# Side-chain changes in a minibinder against a Nitrospinota histidine kinase

The starting design was a 67-residue minibinder modelled against a histidine kinase sequence from Nitrospinota, possibly a single domain of that protein. All structures and binding changes described here were computed, and none was measured.

Target sequence: MKTPVHSISSEETIWRASQKMHEHQIGSLLVTDNGEYVGILTKTDLIYKVVEKGLEPRQTRVMDIMTQPVLSMDDQASAVEARDFMIDRNIQRLAVTRNGEIVGILSVKDLMSCLG

Starting design: MSKRKLSKDTIYFIYTLLYMFFNYDDYEDLSDIEKRALALAIELIEESENLTEKEFIEEFKKMFGIQ

Computed backbone of the complex, before any changes:
Amino acid sequence: MKTPVHSISSEETIWRASQKMHEHQIGSLLVTDNGEYVGILTKTDLIYKVVEKGLEPRQTRVMDIMTQPVLSMDDQASAVEARDFMIDRNIQRLAVTRNGEIVGILSVKDLMSCLG
Amino acid sequence: MSKRKLSKDTIYFIYTLLYMFFNYDDYEDLSDIEKRALALAIELIEESENLTEKEFIEEFKKMFGIQ
Repeated sequence: MKTPVHSISSEETIWRASQKMHEHQIGSLLVTDNGEYVGILTKTDLIYKVVEKGLEPRQTRVMDIMTQPVLSMDDQASAVEARDFMIDRNIQRLAVTRNGEIVGILSVKDLMSCLG
Repeated sequence: MSKRKLSKDTIYFIYTLLYMFFNYDDYEDLSDIEKRALALAIELIEESENLTEKEFIEEFKKMFGIQ
């Protein structure tokens, strides 16, 4: 059986996103557009963007703040592999999965600090 | 200074997110980025509502029915 993976349309509001996270007791949602995964949204993204930008949650769409596009890798990959992948792809954030579940997000900055 | 009053929807939104951090996560396991976001969010609420830290905690617990 697949562990519940929750998603939200990029066109939904961040208000709906927070309610869905709360309802299902999860800290992240995969973002879909026309049935395809186009990004990831975390509770950290929501709170940081609201604090920084003062956004109104019922008037702000997920697409306006989501981390996009987010490639992923398994959490058993090494930090060196993650760094090389992110540099090669010129991406700043990488979703981390375990058995198809989002367990975290890496930034290239965090990896450089850790490896450095 | 001018009063930047958050809307009730924005306040509830922030409280809901904070609840998820404190109820679903161990603070000690949070990244520095996450801890900073939490601190800024708490400061934003306290400033908007003129709350002390203790009053913030009491309001937070009341909103979500926490003992």

The binder lay with its first helix across a largely nonpolar surface running from target W15 and H22 to I47 and V50. Its second helix rested against target T44, Y48 and V51. Binder S7 and T10 hydrogen-bonded to target E56, while binder D9 and D25 formed salt bridges with target R58 and K43, respectively.

## Round 1: Y24L

Binder Y24, in the first helix, hydrogen-bonded to the backbone of target H22 and lay against target Q25. With Y24L present, the binder's predicted hold on the target loosened. The variant could not be placed reliably and was dropped. Leucine cannot make that side-chain hydrogen bond, which may have mattered in this sequence context.

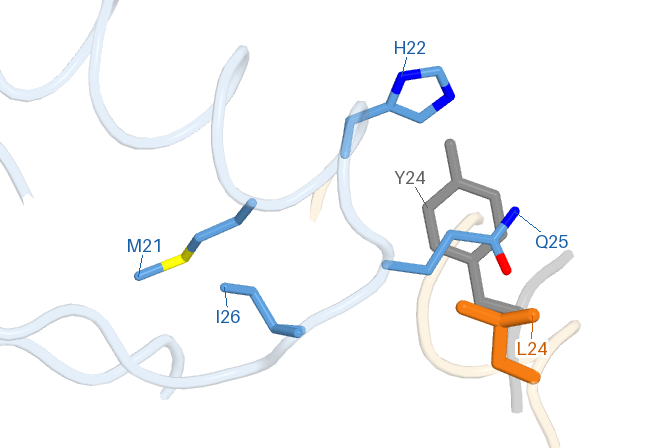
Y24L near target M21, H22, Q25 and I26, with the old side chain gray, the new one orange and the target's residues blue. Only one of the repeated predictions is pictured each time, with dashes for its possible hydrogen bonds; only those that persist from model to model count as bonds in the text.

## Round 2: L18H, F21S and A37D

In the binder's first helix, L18 grazed target I47, and F21 covered target K43, T44 and I47. Binder A37, in the second helix, met target Y48. For predicted binding, L18H, F21S and A37D together were highly detrimental. No dependable pose emerged, and the set was discarded. Polar or charged groups probably suited this nonpolar patch poorly, although no single mutation could be blamed.

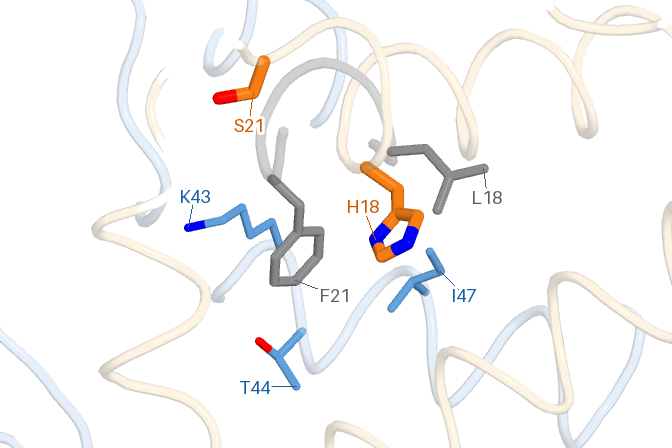
F21S and L18H beside target K43, T44 and I47, with the variant laid onto the earlier design's pose.

## Round 3: M20L and N23I

Binder M20 rested on target M21 and H22, while N23, further along the first helix, had no lasting target contact. Next to the best design so far, the M20L and N23I variant was predicted to bind about equally well. Binder L20 touched target M21 and K43, I23 stayed free, and binder I33 reached target Y48. Leucine apparently offered nonpolar contact comparable to methionine's. The pair was not kept.

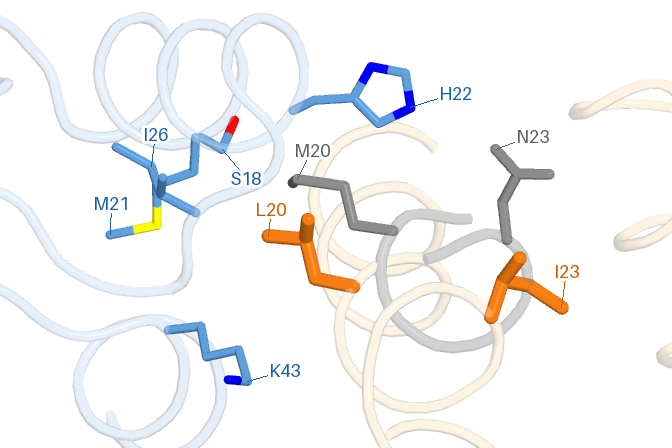
M20L and N23I with target S18, M21, H22, I26 and K43.

## Round 4: N23I

Binder N23, which had no stable partner on the target, was next changed alone. All told, the N23I variant bound about the same in the model. The isoleucine also found no partner, which probably explained the indifference. Binder I33 gained packing and a backbone hydrogen bond with target Y48, without evident benefit, and the starting design remained the best so far.

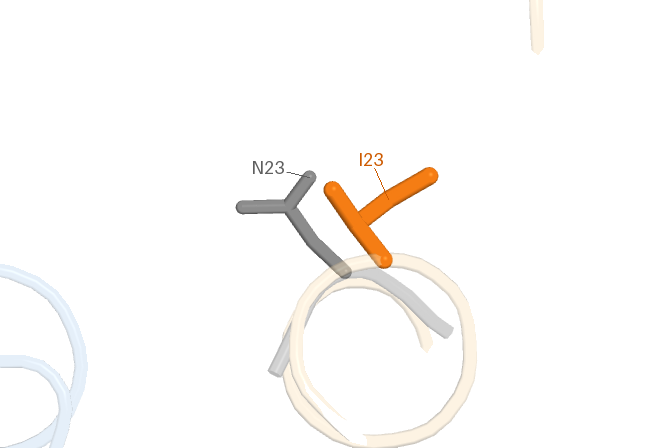
N23I, with no target residue close enough to be drawn.

## Round 5: N23I and Y24L

This round changed both the unengaged binder N23 and its neighbour Y24, which touched target Q25 and the H22 backbone. With N23I and Y24L present, the computed hold on the target stayed about level. Binder L24 lay against target Q25 and I26, I23 remained free, and binder I33 met target Y48. The tyrosine's hydrogen bond thus appeared dispensable here, though the contacts did not explain the difference from Y24L alone. Neither mutation was retained.

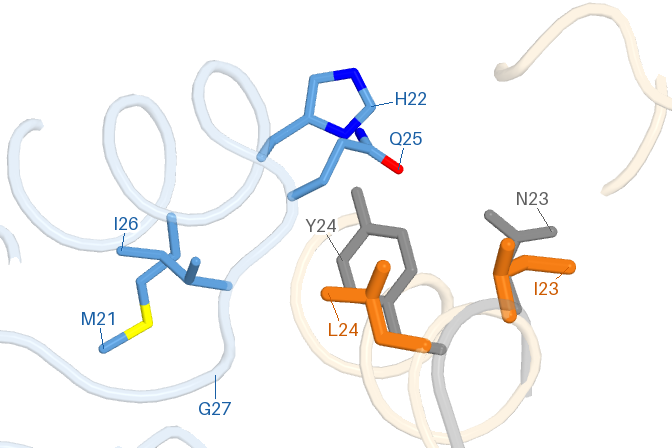
Y24L and N23I with target M21, H22, Q25, I26 and G27.

## Round 6: M20I and A37G

Binder M20 contacted target M21 and H22, and binder A37 contacted target Y48. As far as modelled binding went, M20I with A37G was roughly neutral. Binder I20 kept the methionine's partners, while G37 and I33 made backbone hydrogen bonds to target Y48, on which I33 also packed. Binder E34 stopped packing against target T44. Gains and losses may have cancelled, and the pair was set aside.

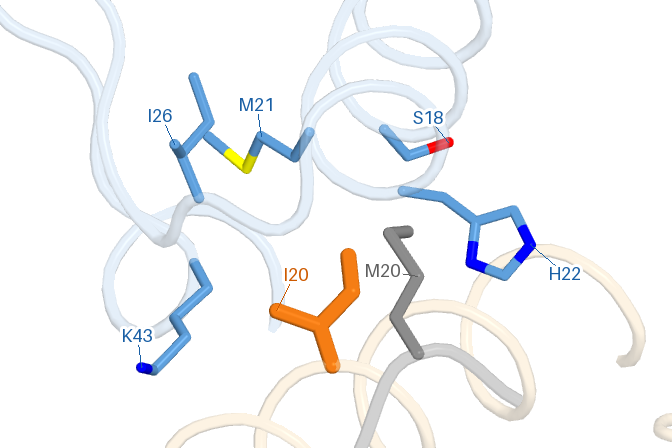
M20I among target S18, M21, H22, I26 and K43.

## Round 7: R36G

Binder R36, in the second helix, only brushed target Y48. Compared with the best design so far, the R36G variant was expected to bind about equally well. Glycine made no persistent contact, suggesting that the long, charged side chain had contributed little. The mutation was not adopted in this round.

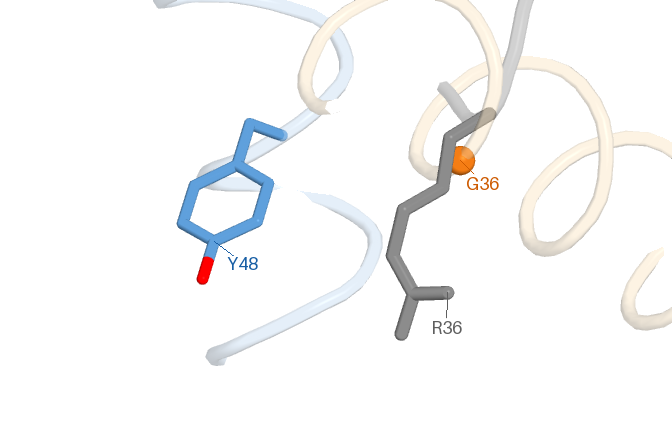
R36G beside target Y48.

## Round 8: F13P

Binder F13, in the first helix, sat in a pocket lined by target I14, W15, S18, L46, V50 and P57. Overall, the F13P variant was predicted to bind far more weakly. It had no credible pose and was discarded. Proline removes the aromatic ring and lacks the backbone NH that a helix needs, so both pocket filling and helix shape probably suffered.

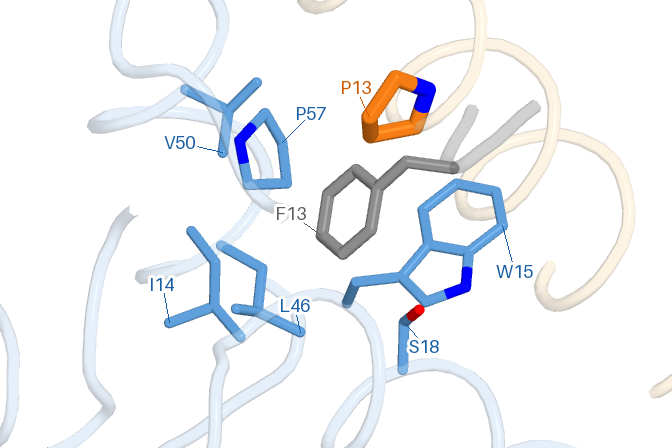
F13P with target I14, W15, S18, L46, V50 and P57.

## Round 9: L40K and F56I

Binder L40, in the second helix, leaned on target V51, whereas F56, in the third, had no regular target contact. Given L40K and F56I, the binder's predicted grip was largely unchanged. Binder K40 still touched target V51, plausibly through the hydrocarbon part of its side chain, and I56 stayed off the interface. The pair was not carried forward.

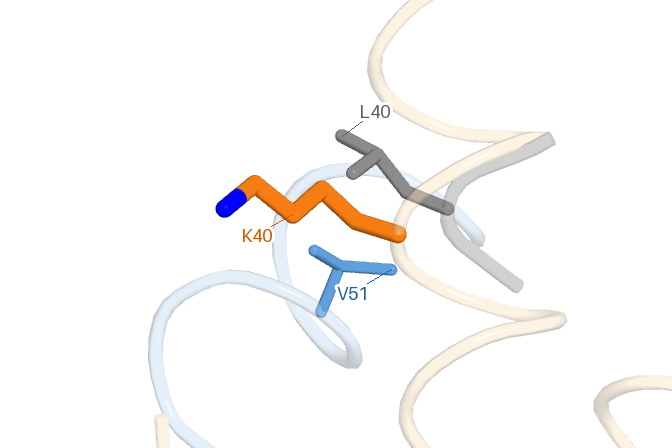
L40K beside target V51.

## Round 10: Y12H

Binder Y12, in the first helix, lay against target W15. In terms of computed binding, Y12H was about neutral. Histidine preserved that contact, suggesting that a smaller flat ring sufficed beside the tryptophan. Binder I33 again gained packing and a backbone hydrogen bond with target Y48. The starting design stayed in place.

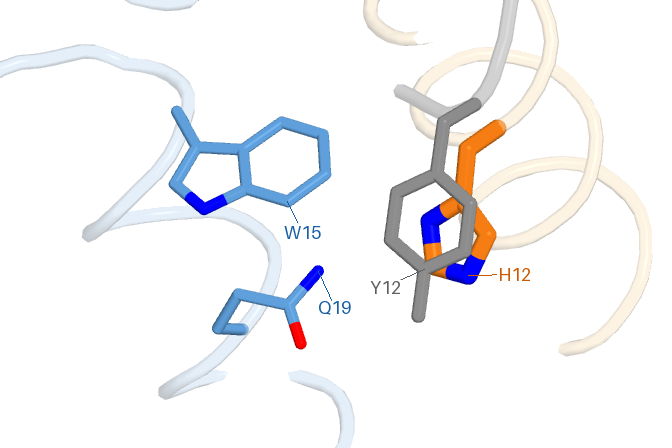
Y12H near target W15 and Q19.

## Round 11: M20L, Y24L and R36G

Binder M20 touched target M21 and H22, binder Y24 engaged target H22 and Q25, and binder R36 skimmed target Y48. Next to the best design so far, the variant combining M20L, Y24L and R36G was predicted to bind better, and it took that design's place.

Binder L20 now met target M21 and Q25, L24 met target Q25 and I26, and G36 lay just within reach of target Y48. New hydrogen bonds joined binder N23 to target Q25 and, through the backbone, binder I33 to target Y48. Binder I14 shifted from target V50 to V51, while binder E34 and L40 lost their packing on target T44 and V51, respectively. None of these mutations had helped in earlier variants, so the gain may have come from a joint resettling of the two helices.

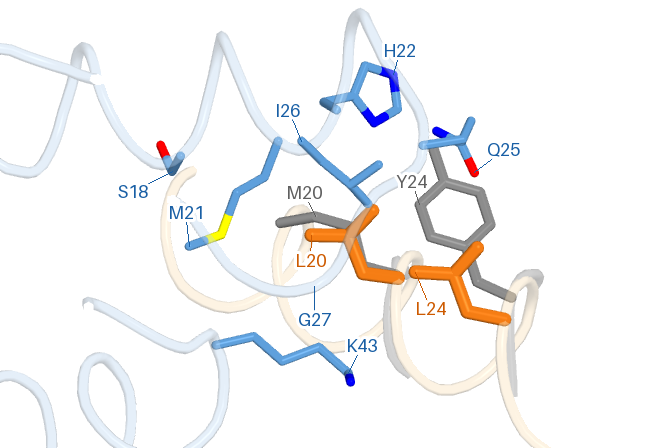
M20L and Y24L with target M21, H22, Q25, I26 and K43.

## Round 12: D9N, L17N and L30K

In the binder's first helix, D9 touched target W15 and formed a salt bridge with target R58, while L17 nestled among target K43, L46 and I47. Binder L30, in a loop, grazed target K109. All told, the D9N, L17N and L30K variant bound far more weakly in the model. Its pose was unresolved, and it was dropped. A lost charge pair, an amide in a nonpolar site and a lysine near another lysine were all plausible causes that could not be separated.

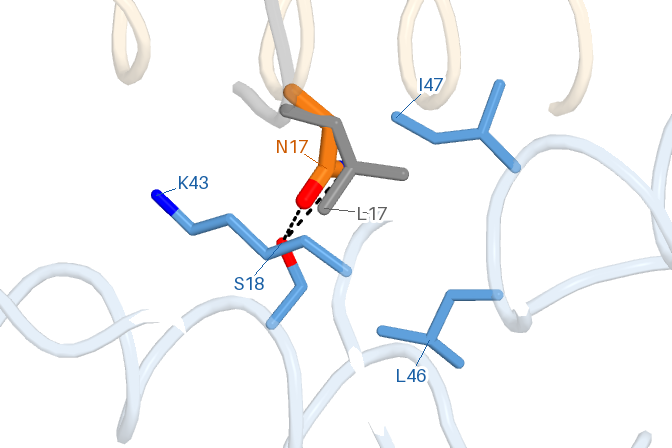
L17N among target S18, K43, L46 and I47.

## Round 13: I14L

Binder I14, in the first helix, rested on target V51 in the best design so far. With I14L in place, the predicted hold tightened, and the mutation was kept. The leucine itself only grazed target I47, but binder A37 gained contact with target T44 and binder L40 regained target V51, while binder F21 lost target T44. Leucine favors helices more than isoleucine does and branches further from the backbone, so it may have helped indirectly by letting the helices settle.

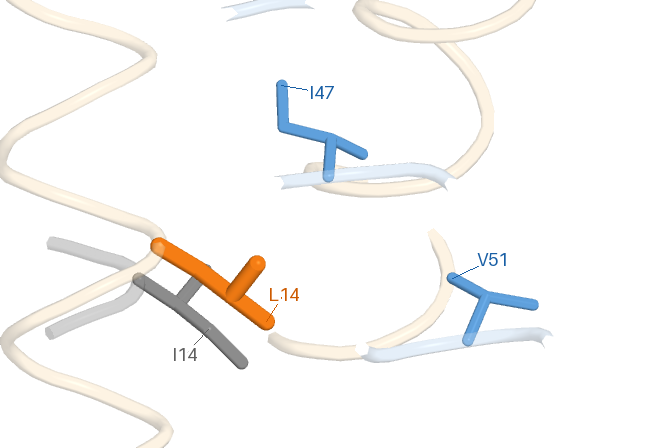
I14L near target I47 and V51.

## Round 14: F13Y, Y19K and A41M

Binder F13 filled the pocket around target L46 and V50, binder Y19 lay on target H22, and binder A41, in the second helix, met target I47. For expected binding, F13Y, Y19K and A41M together were severely detrimental. No trustworthy pose was found, and none was retained. A hydroxyl in the pocket, a lost ring beside target H22 or crowding at target I47 could each have contributed.

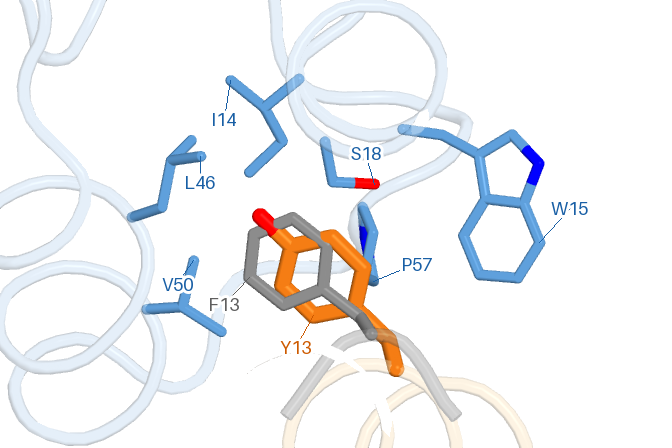
F13Y with target I14, W15, S18, L46, V50 and P57.

## Round 15: F21A

Binder F21 at this stage packed against target K43. Relative to the best design so far, the F21A variant was predicted to bind worse and was not kept. Alanine still touched target K43, and binder L17 and L20 picked up target S18 and H22, respectively. However, binder T16 lost target S18, and binder A37 lost both target T44 and its backbone hydrogen bond to target Y48. The large ring probably filled space that supported the seating of both helices.

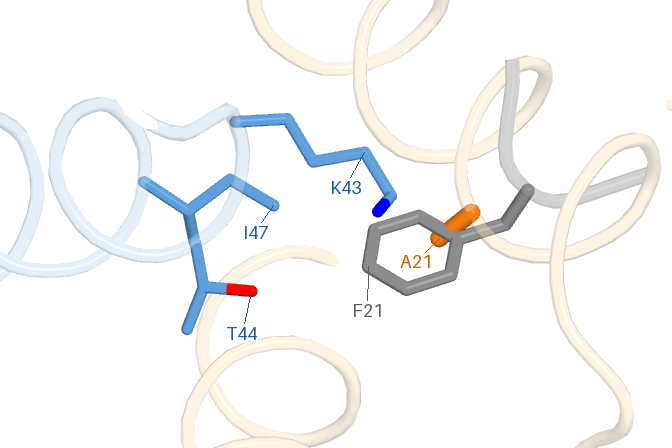
F21A beside target K43, T44 and I47.

## Round 16: L38I

Binder L38, in the second helix, had no sustained contact with the target. On the whole, the L38I variant was computed to bind more strongly, and it became the best design so far. Isoleucine also stayed off the interface, while contact with target T44 passed from binder A37 to binder F21. These contacts did not clearly explain the gain, which may have reflected packing within the binder.

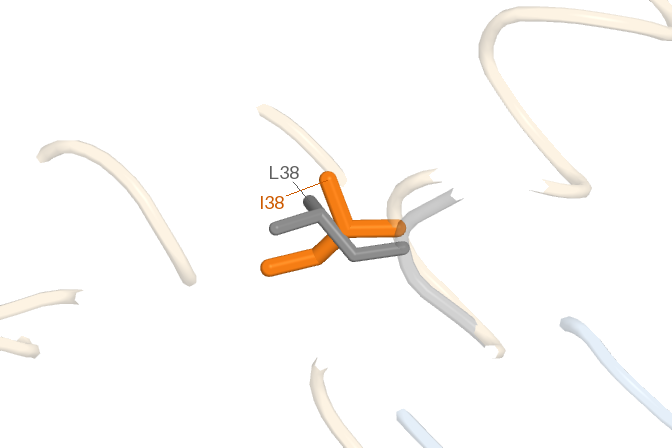
L38I, with no target residue near enough to be shown.

## Round 17: N23I

Binder N23 now hydrogen-bonded to target Q25. With N23I present, the modelled hold on the target remained about the same. Isoleucine packed against target Q25 instead, while binder L20 lost that residue and binder F64 lost target H22. As in the earlier rounds, the position seemed to accept either polar or nonpolar chemistry. The asparagine was retained.

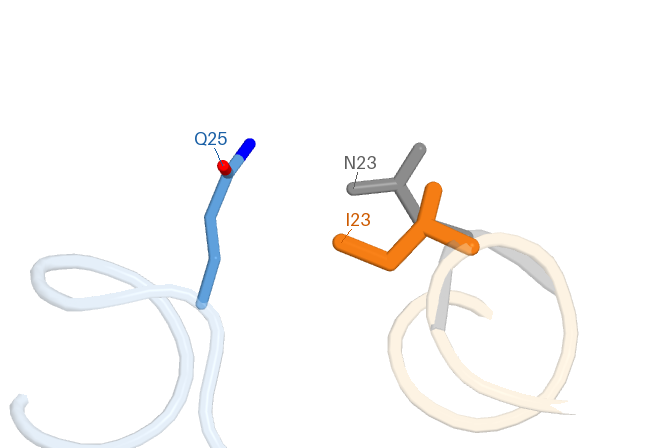
N23I beside target Q25.

## Round 18: L17Y

Binder L17 sat among target K43, L46 and I47. As far as predicted binding went, L17Y was strongly detrimental. The variant could not be positioned with confidence and was discarded. Tyrosine was probably too bulky or too polar at its tip. Together with the variant containing L17N, this suggested a site suited to a medium-sized aliphatic side chain.

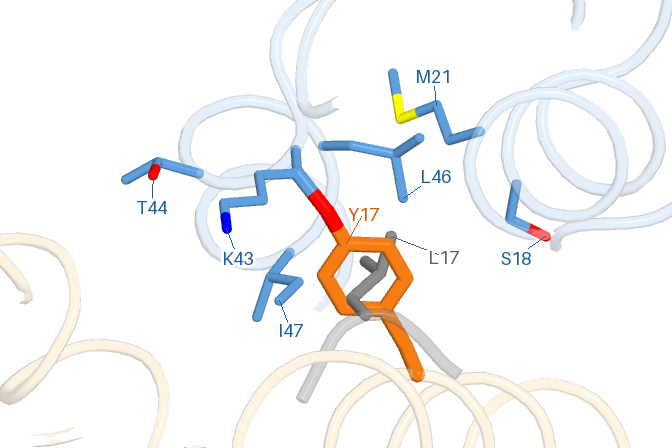
L17Y with target S18, M21, K43, T44, L46 and I47.

## Round 19: M1S and L44V

Binder M1, at the N-terminus, had no steady partner, and binder L44, in the second helix, touched target V51. Next to the best design so far, the M1S and L44V variant was predicted to bind better, and both mutations were kept. Binder S1 stayed free and V44 kept target V51, while binder L14 gained target V51 and binder A37 regained target T44. The smaller valine may have allowed a closer approach, but its effect was not isolated from that of M1S.

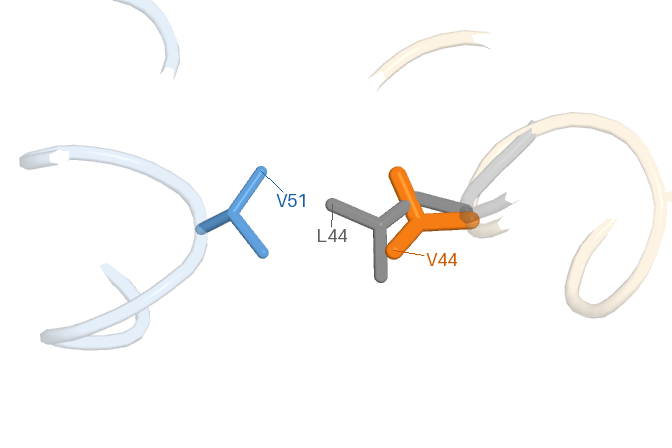
L44V beside target V51.

## The final design

The best design overall came from round 19 and carried M1S, I14L, M20L, Y24L, R36G, L38I and L44V. Its interface was modelled with confidence, and it was predicted to bind far better than the starting design.

Final design: SSKRKLSKDTIYFLYTLLYLFFNLDDYEDLSDIEKGAIALAIEVIEESENLTEKEFIEEFKKMFGIQ

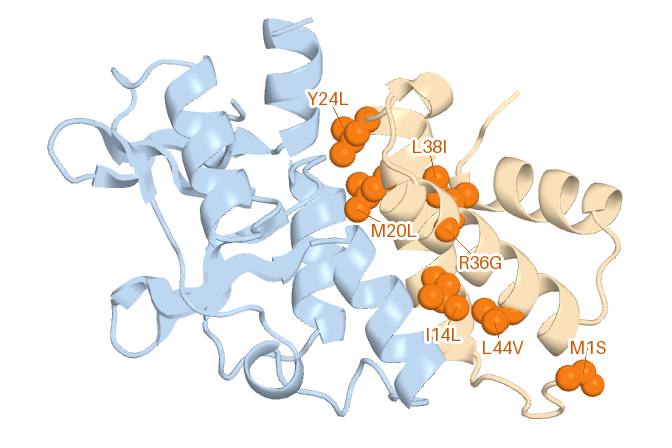
The whole final complex, with the target pale blue, the binder pale orange and the side chains that differ from the start as orange spheres.

## What this target wants from a binder

The predictions favored a nonpolar core on the binder's first helix: phenylalanine at 13 in the pocket around target L46 and V50, leucine at 17 among target K43, L46 and I47, and a large ring at 21 over target K43, T44 and I47. Leucine suited binder position 14, beside target I47 and V51. Leucines at binder positions 20 and 24, near target M21, Q25 and I26, were favored only when combined with each other and R36G.

On the second helix, the favored design placed small residues A37, A41 and V44 along target T44, I47, Y48 and V51, with isoleucine at 38 away from the interface. It also kept the polar links from binder S7 and T10 to target E56, D9 to target R58, and D25 to target K43, although none was tested alone. Binder positions 12, 23 and 40 tolerated the substitutions tried.

The predictions argued against proline at binder position 13, tyrosine at 17 and alanine at 21. They also disfavored polar or charged groups in the nonpolar core, though most of that evidence came from combined mutations.